# Minibinder substitutions against a bacterial MaoC-like domain-containing protein

Target, a MaoC-like domain-containing protein: MLTNSLTPGRRVAVQVVEALTRTQIVQYAGASGDFNPIHTDEVFATEIAGLPSVMAHGMLTMGLVARALTQVVSQEHISAFGGRFKSSVWPGDTITVGLTLSTVDIGTVDIVATNQSGTELFTGYARVMLPA

Starting binder, 65 residues: MKITKYLYYDKKEDMFVIMNKPPEELTEEEKKQYKLLGSGEFDVDDPASNAINWQKFLAKFKGIQ

Predicted complex (target, then binder):
């Protein structure tokens, strides 16, 4: 039971990507069918949209969070998973997912994903079924 | 084995939430809070593919961000 690796109030950190690549973003665009040029076209993203580079899809980030979550909680024990996107994710980012079993809200895992600078990228929670 | 998961928008917290609970099982308070955006199936029989299953499910909801 992977939920046994979580101790109430103690943060578990899972690095889900080191230096996110533009190739990974393009692969996600193909898998999702979301070919918005802000994700796929560097010239469009920088010269038309005014971004510093192409950016990752928000749902790519949420999928990385889910990857970290399922490393510590078995899939069948997750009854809810959600959150909000806090900051854009860029090529070169290293993303770490922090998971904390709540000491107040029984069965809740608090989730915070951060980049290499400590910037919050995603905040949310999961509802999990704990052993009786 | 496949289970169905449901993507909701949480109007109270302004966030996306994926739940196993279908819309017909929501309480009256939950119906006011959650708006169904879509659903999809998960294959839970292959633990080695858990990350891929999440990626496939989430990829169905393009244009949300």
């Amino acid at each position: 039971m992977l939920t046994n690796s979580l101790t109430p109030g103690r943060r578990v950190a899972v690095q889900v990507v080191e230096a996110l690549t533009r190739t990974q973003i393009v692969q996600y665009a193909g898998a999702s069918g979301d070919f918005n040029p802000i994700h796929t076209d560097e010239v469009f993203a920088t010269e038309i949209a005014g971004l510093p580079s192409v950016m990752a899809h928000g749902m790519l980030t949420m999928g990385l969070v889910a990857r970290a979550l399922t490393q510590v909680v078995s899939q069948e024990h997750i009854s809810a998973f959600g959150g909000r996107f806090k900051s854009s994710v860029w090529p070169g980012d290293t993303i770490t997912v922090g998971l904390t079993l709540s000491t107040v809200d029984i069965g809740t895992v608090d989730i915070v994903a951060t980049n290499q600078s400590g910037t919050e990228l995603f905040t949310g929670y999961a509802r999990v079924m704990l052993p009786a | 084995m496949k289970i169905t998961k449901y993507l909701y928008y949480d109007k109270k917290e302004d966030m996306f939430v994926i739940m196993n609970k279908p819309p017909e099982e929501l309480t009256e308070e939950e119906k006011k809070q959650y708006k169904l955006l879509g659903s999809g199936e998960f294959d839970v029989d292959d633990p080695a593919s858990n990350a891929i299953n999440w990626q496939k499910f989430l990829a169905k909801f393009k244009g949300i961000q």

The binder's second strand paired with the target's strand at S79–G83. Its second helix and tail lay against a largely helical surface that included target S32, M59, M62 and A66, while its loops reached target T70 and Q75.

All structures and binding effects here were computed rather than measured, and may be mistaken. Substitutions refer to the binder, and each mutant was built on and compared with the running best.

## 1. L58A

L58A was predicted to diminish binding. The leucine, in the second helix, had rested against target M59 and M62. Alanine kept M59 and made a backbone hydrogen bond to target Y28, but lost M62, suggesting that these methionines favored a larger hydrophobic partner.

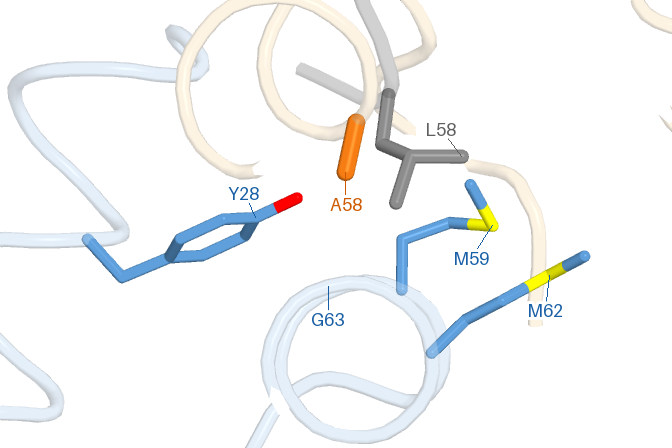
L58A with target Y28, M59, M62 and G63; close-ups show the old side chain in gray, the new in orange and target residues in blue. Dashes in these pictures mark polar contacts in a single prediction; only those that persist from model to model count as bonds in the text.

## 2. I18Y

Predicted binding fell with I18Y, in the second strand. Tyrosine preserved the backbone pairing with target F81 and added packing against target M62 and F81. The extra contact did not explain the decline, though the ring may have been too bulky here.

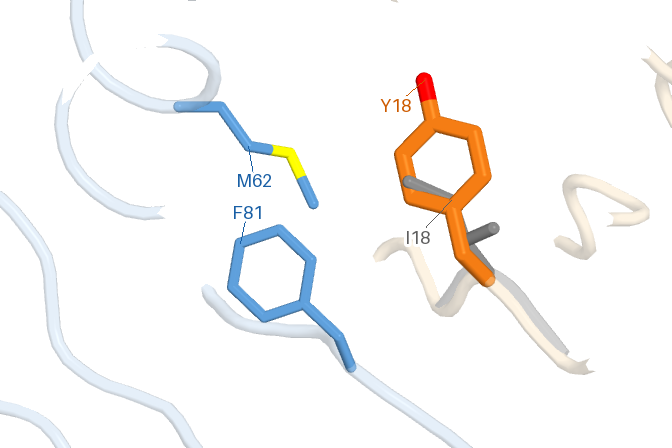
I18Y beside target M62 and F81.

## 3. E13Q/I18M

Together, E13Q and I18M were predicted to diminish binding. Loop position 13 still hydrogen-bonded through its backbone to target R84, and position 18 still paired with target F81. Losing a negative charge near arginine or a strand-favoring branched side chain could have mattered, but the contacts implicated neither.

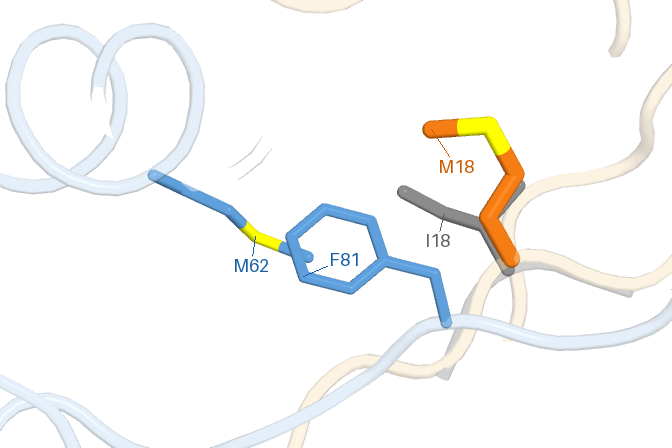
I18M beside target M62 and F81.

## 4. M15F/A59G

M15F/A59G was predicted to diminish binding sharply. On the second strand, phenylalanine kept methionine's contacts with target G83, R84 and Y125 and added G82. In the second helix, glycine gave up alanine's packing on target S32 and made a backbone hydrogen bond to target Y28. A crowded strand or a loosened helix could have been responsible.

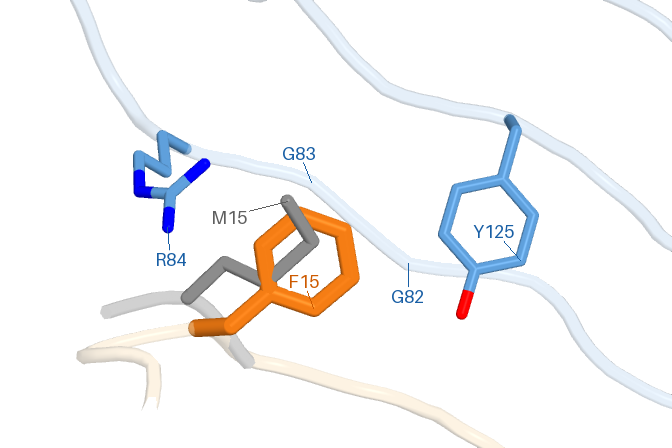
M15F against target G82, G83, R84 and Y125.

## 5. F16E

A large drop in predicted binding followed F16E. The backbone still paired with target G83, but the ring's packing on target F85 disappeared, as did hydrogen bonds elsewhere to target Q75 and D34. A charged carboxylate was probably a poor replacement beside an aromatic surface.

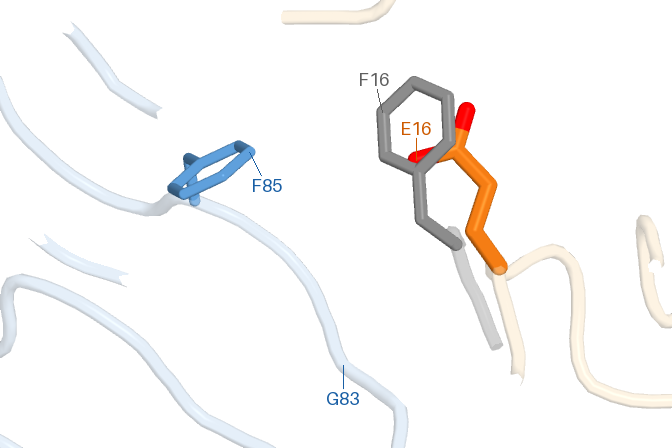
F16E near target G83 and F85.

## 6. F61L/Q65M

The F61L/Q65M mutant was expected to bind more weakly. Loop position 61 only grazed target M59 with either side chain. The terminal glutamine had packed against target H57, G58 and M59 and hydrogen-bonded to the M59 backbone. Methionine touched target G58 and F85 but lost that bond, one possible cost.

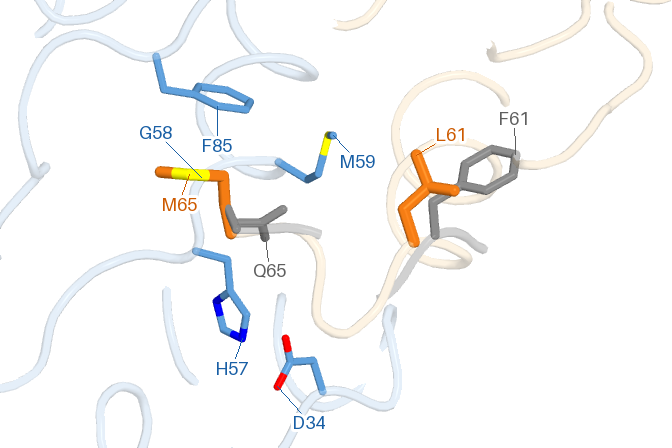
F61L/Q65M near target D34, H57, G58, M59 and F85.

## 7. A51G

A51G was predicted to boost binding and became the running best. The loop alanine had pressed against target R67, whereas glycine only brushed target R67 and T70. Binder D43 and V44 gained backbone hydrogen bonds to target Q75, and binder W54 exchanged Q75 for target I78. Removing the methyl group may have let this region settle differently.

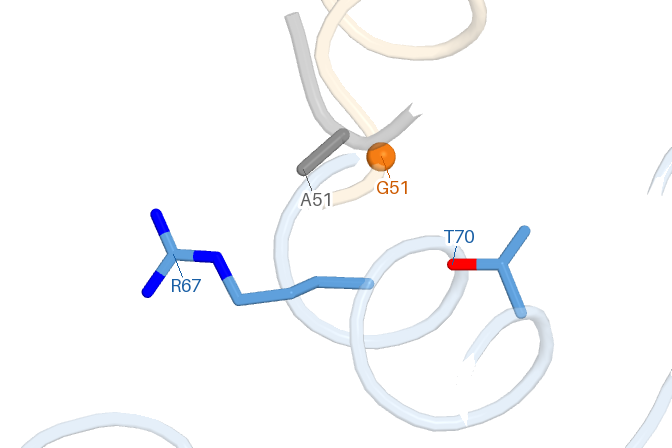
A51G beside target R67 and T70.

## 8. W54D

W54D was predicted to diminish binding. From the second helix, tryptophan had packed against target A66, I78 and F81, while aspartate made no lasting contact. A short, charged side chain presumably could not cover this hydrophobic patch.

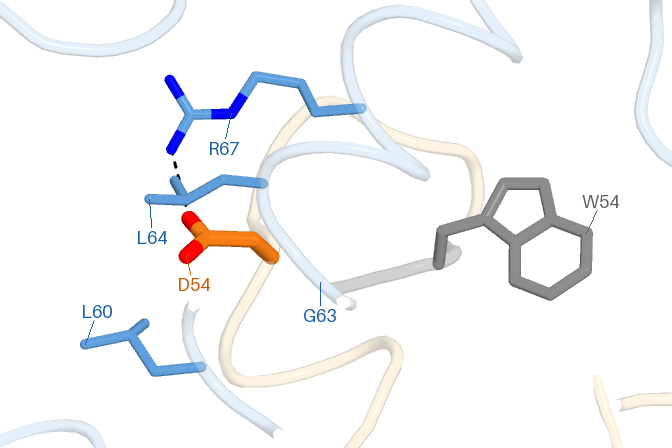
W54D, with the old binder overlaid on the new pose, near target L60, G63, L64 and R67.

## 9. A59V

A59V left predicted binding about the same, and alanine was retained. Valine extended the contact from target S32 to Y28 and A31, while the backbone bonds from binder D43 and V44 to target Q75 were lost. The site apparently had room for modest growth.

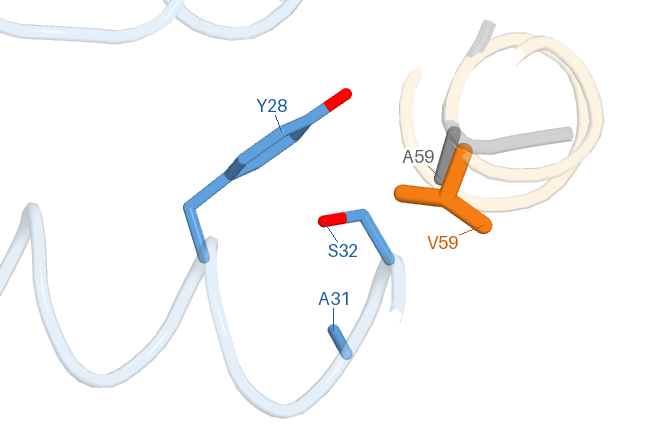
A59V against target Y28, A31 and S32.

## 10. A48M

Predicted binding hardly changed with A48M, which was not kept. The loop alanine had touched target Q75 and made a backbone hydrogen bond to target T70. Methionine had no steady partner, so those contacts seemed dispensable.

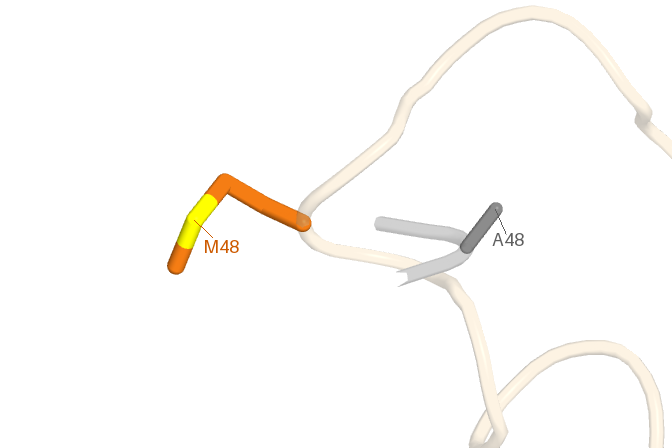
A48M, with the old binder overlaid on the new pose and no target residue close enough to draw.

## 11. F16S/L58S

F16S/L58S was predicted to diminish binding, and the binder shifted on the target. S16 kept the pairing with target G83 but lost F85. S58 traded packing on target M59 and M62 for contact with target Y28 and a hydrogen bond to the M59 backbone. Small polar groups seemed inadequate substitutes for hydrophobic packing, although their separate effects were unresolved.

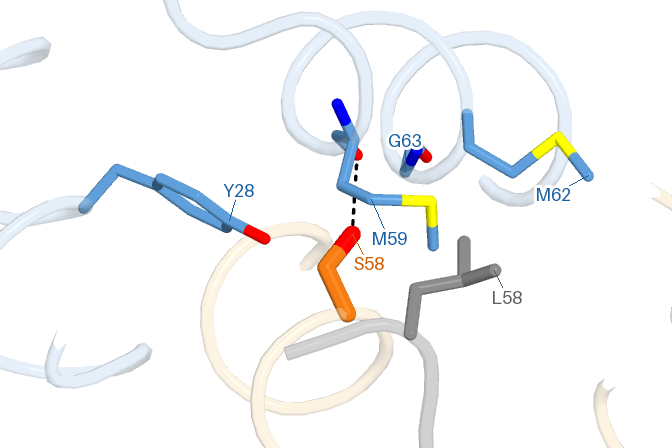
L58S near target Y28, M59, M62 and G63.

## 12. F61L

On its own, F61L lowered predicted binding. The faint contact with target M59 vanished, and neighboring binder K62 lost target G33. Phenylalanine may have helped shape the tail, and its replacement may also have contributed to the result in mutant 6.

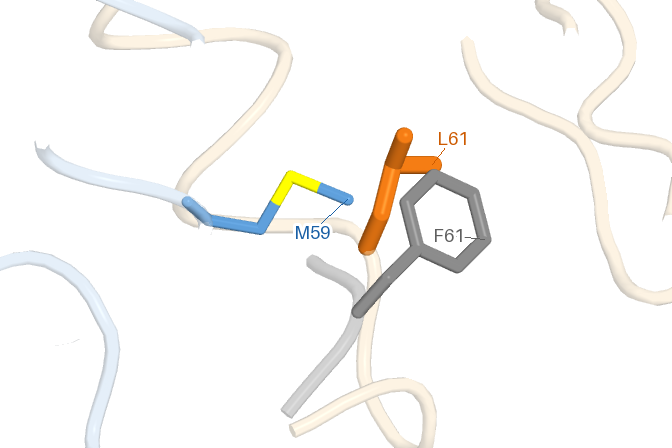
F61L near target M59.

## 13. V17I/K62L

Weaker binding was predicted for V17I/K62L. In the second strand, isoleucine added target A80 and G82 to valine's contact with Y125. In the tail, leucine touched target Y28 and D34, where lysine had touched G33 and D34. Removing a positive charge beside that aspartate was a plausible but unisolated cause.

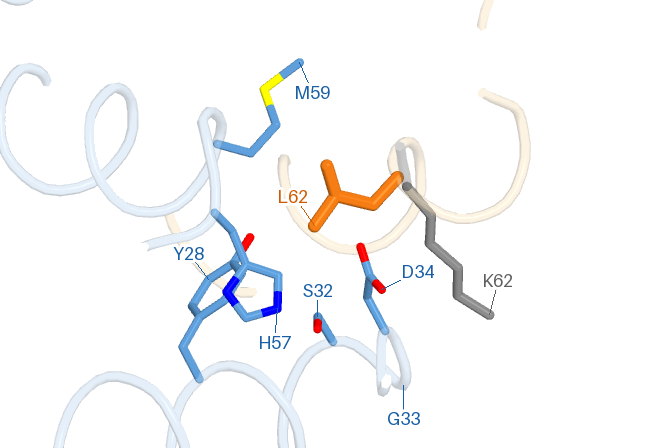
K62L near target Y28, S32, G33, D34, H57 and M59.

## 14. K5R

K5R was predicted to boost binding and was carried forward alongside A51G. The lysine, on the first strand, had barely reached target I78. Arginine hydrogen-bonded to the backbone of target Q75 and I78, probably because its longer, forked side chain could bridge their carbonyls.

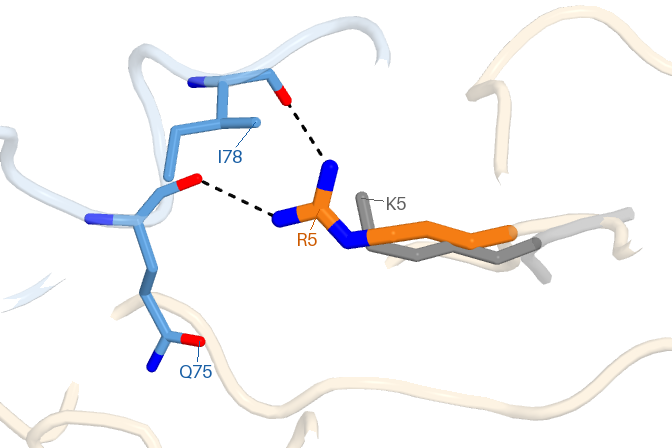
R5, from K5R, beside target Q75 and I78.

## 15. I64T

I64T made little difference to predicted binding and was set aside. Isoleucine in the tail had touched target M59 and F85, and threonine kept only M59. Reaching F85 from this position therefore appeared optional.

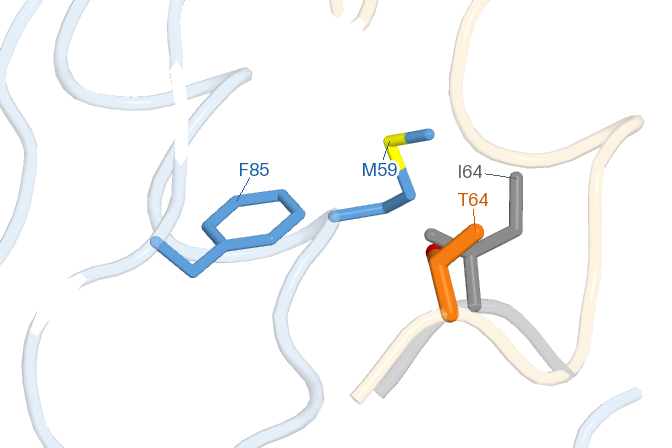
I64T near target M59 and F85.

## 16. D14Y

With D14Y, predicted binding held roughly steady, so aspartate stayed. Both residues merely skimmed target R84 from the second strand, which probably explained the tolerance for such different chemistry.

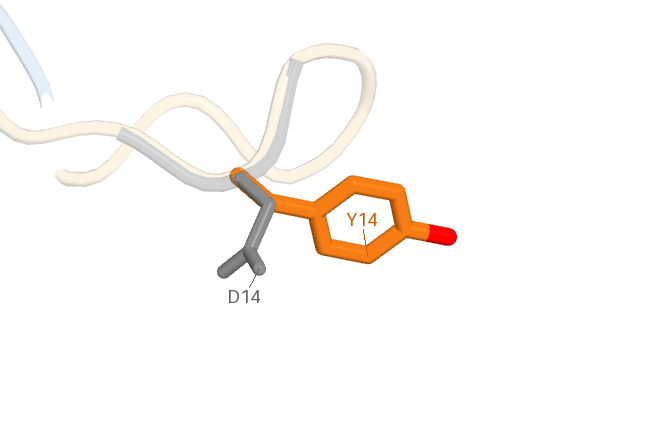
D14Y, with no target residue close enough to draw.

## 17. V17Q/A59F

V17Q/A59F was predicted to diminish binding greatly. Glutamine turned a marginal contact with target Y125 into a hydrogen bond, and phenylalanine added target A31 to alanine's Y28 and S32. These gains did not account for the result. The ring may have exceeded the space that accommodated valine at 59, or glutamine may have weakened the strand.

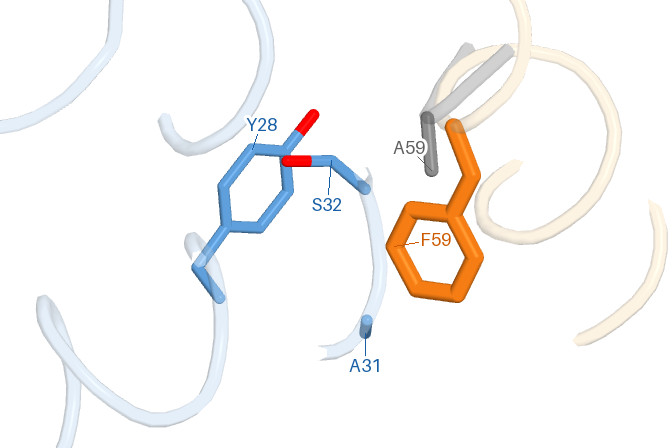
A59F against target Y28, A31 and S32.

## 18. M19S

M19S was essentially neutral for predicted binding and was not adopted. Methionine and serine alike made only glancing contact with target S79 and A80, suggesting that this strand side chain contributed little.

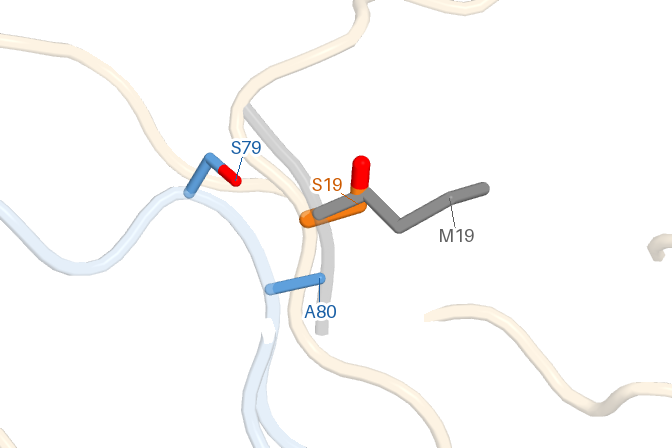
M19S beside target S79 and A80.

## 19. F16Y/I18V

F16Y/I18V was predicted to boost binding, and both substitutions were kept. Tyrosine preserved the packing on target F85 and the pairing with G83, while valine preserved the pairing with target F81. Both suit a strand, but the unchanged contacts did not reveal why the mutant improved or which substitution helped.

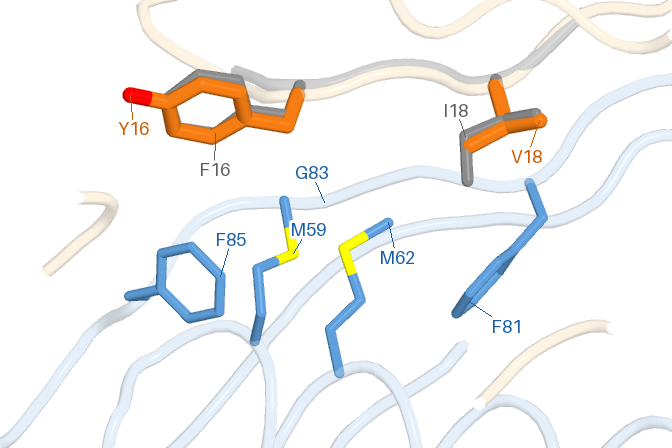
F16Y/I18V near target M59, M62, F81, G83 and F85.

## The best design and what the target favored

The best design carried K5R/F16Y/I18V/A51G and was predicted to bind far better than the starting binder, with a confidently modelled interface.

Final sequence: MKITRYLYYDKKEDMYVVMNKPPEELTEEEKKQYKLLGSGEFDVDDPASNGINWQKFLAKFKGIQ

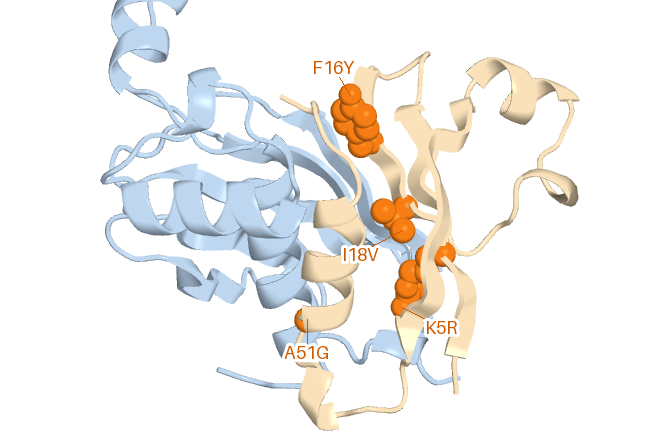
The final complex, with the target in pale blue, the binder in pale orange and side chains that differ from the start as orange spheres.

The predictions favored a binder strand that paired through positions 16, 18 and 20 with target G83, F81 and S79. Along it, the best design had an aromatic residue at 16 against target F85, a compact branched residue at 18, methionine at 15 against target Y125, and glutamate at 13 in a salt bridge with target R84.

In the second helix, the predictions favored large hydrophobic side chains: W54 against target A66, I78 and F81, and L58 against target M59 and M62. Alanine or valine suited binder position 59. Elsewhere they favored arginine at 5 to reach the backbone of target Q75 and I78, glycine at 51, phenylalanine at 61 and, less certainly, lysine at 62 beside target D34. Binder positions 14, 19, 48 and 64 each tolerated the replacement tried.

The changes to avoid, by these predictions, were acidic residues at 16 or 54, a shortened side chain at 58 and tyrosine at 18. Glycine and phenylalanine at 59 were also suspect, although each appeared only in a double mutant.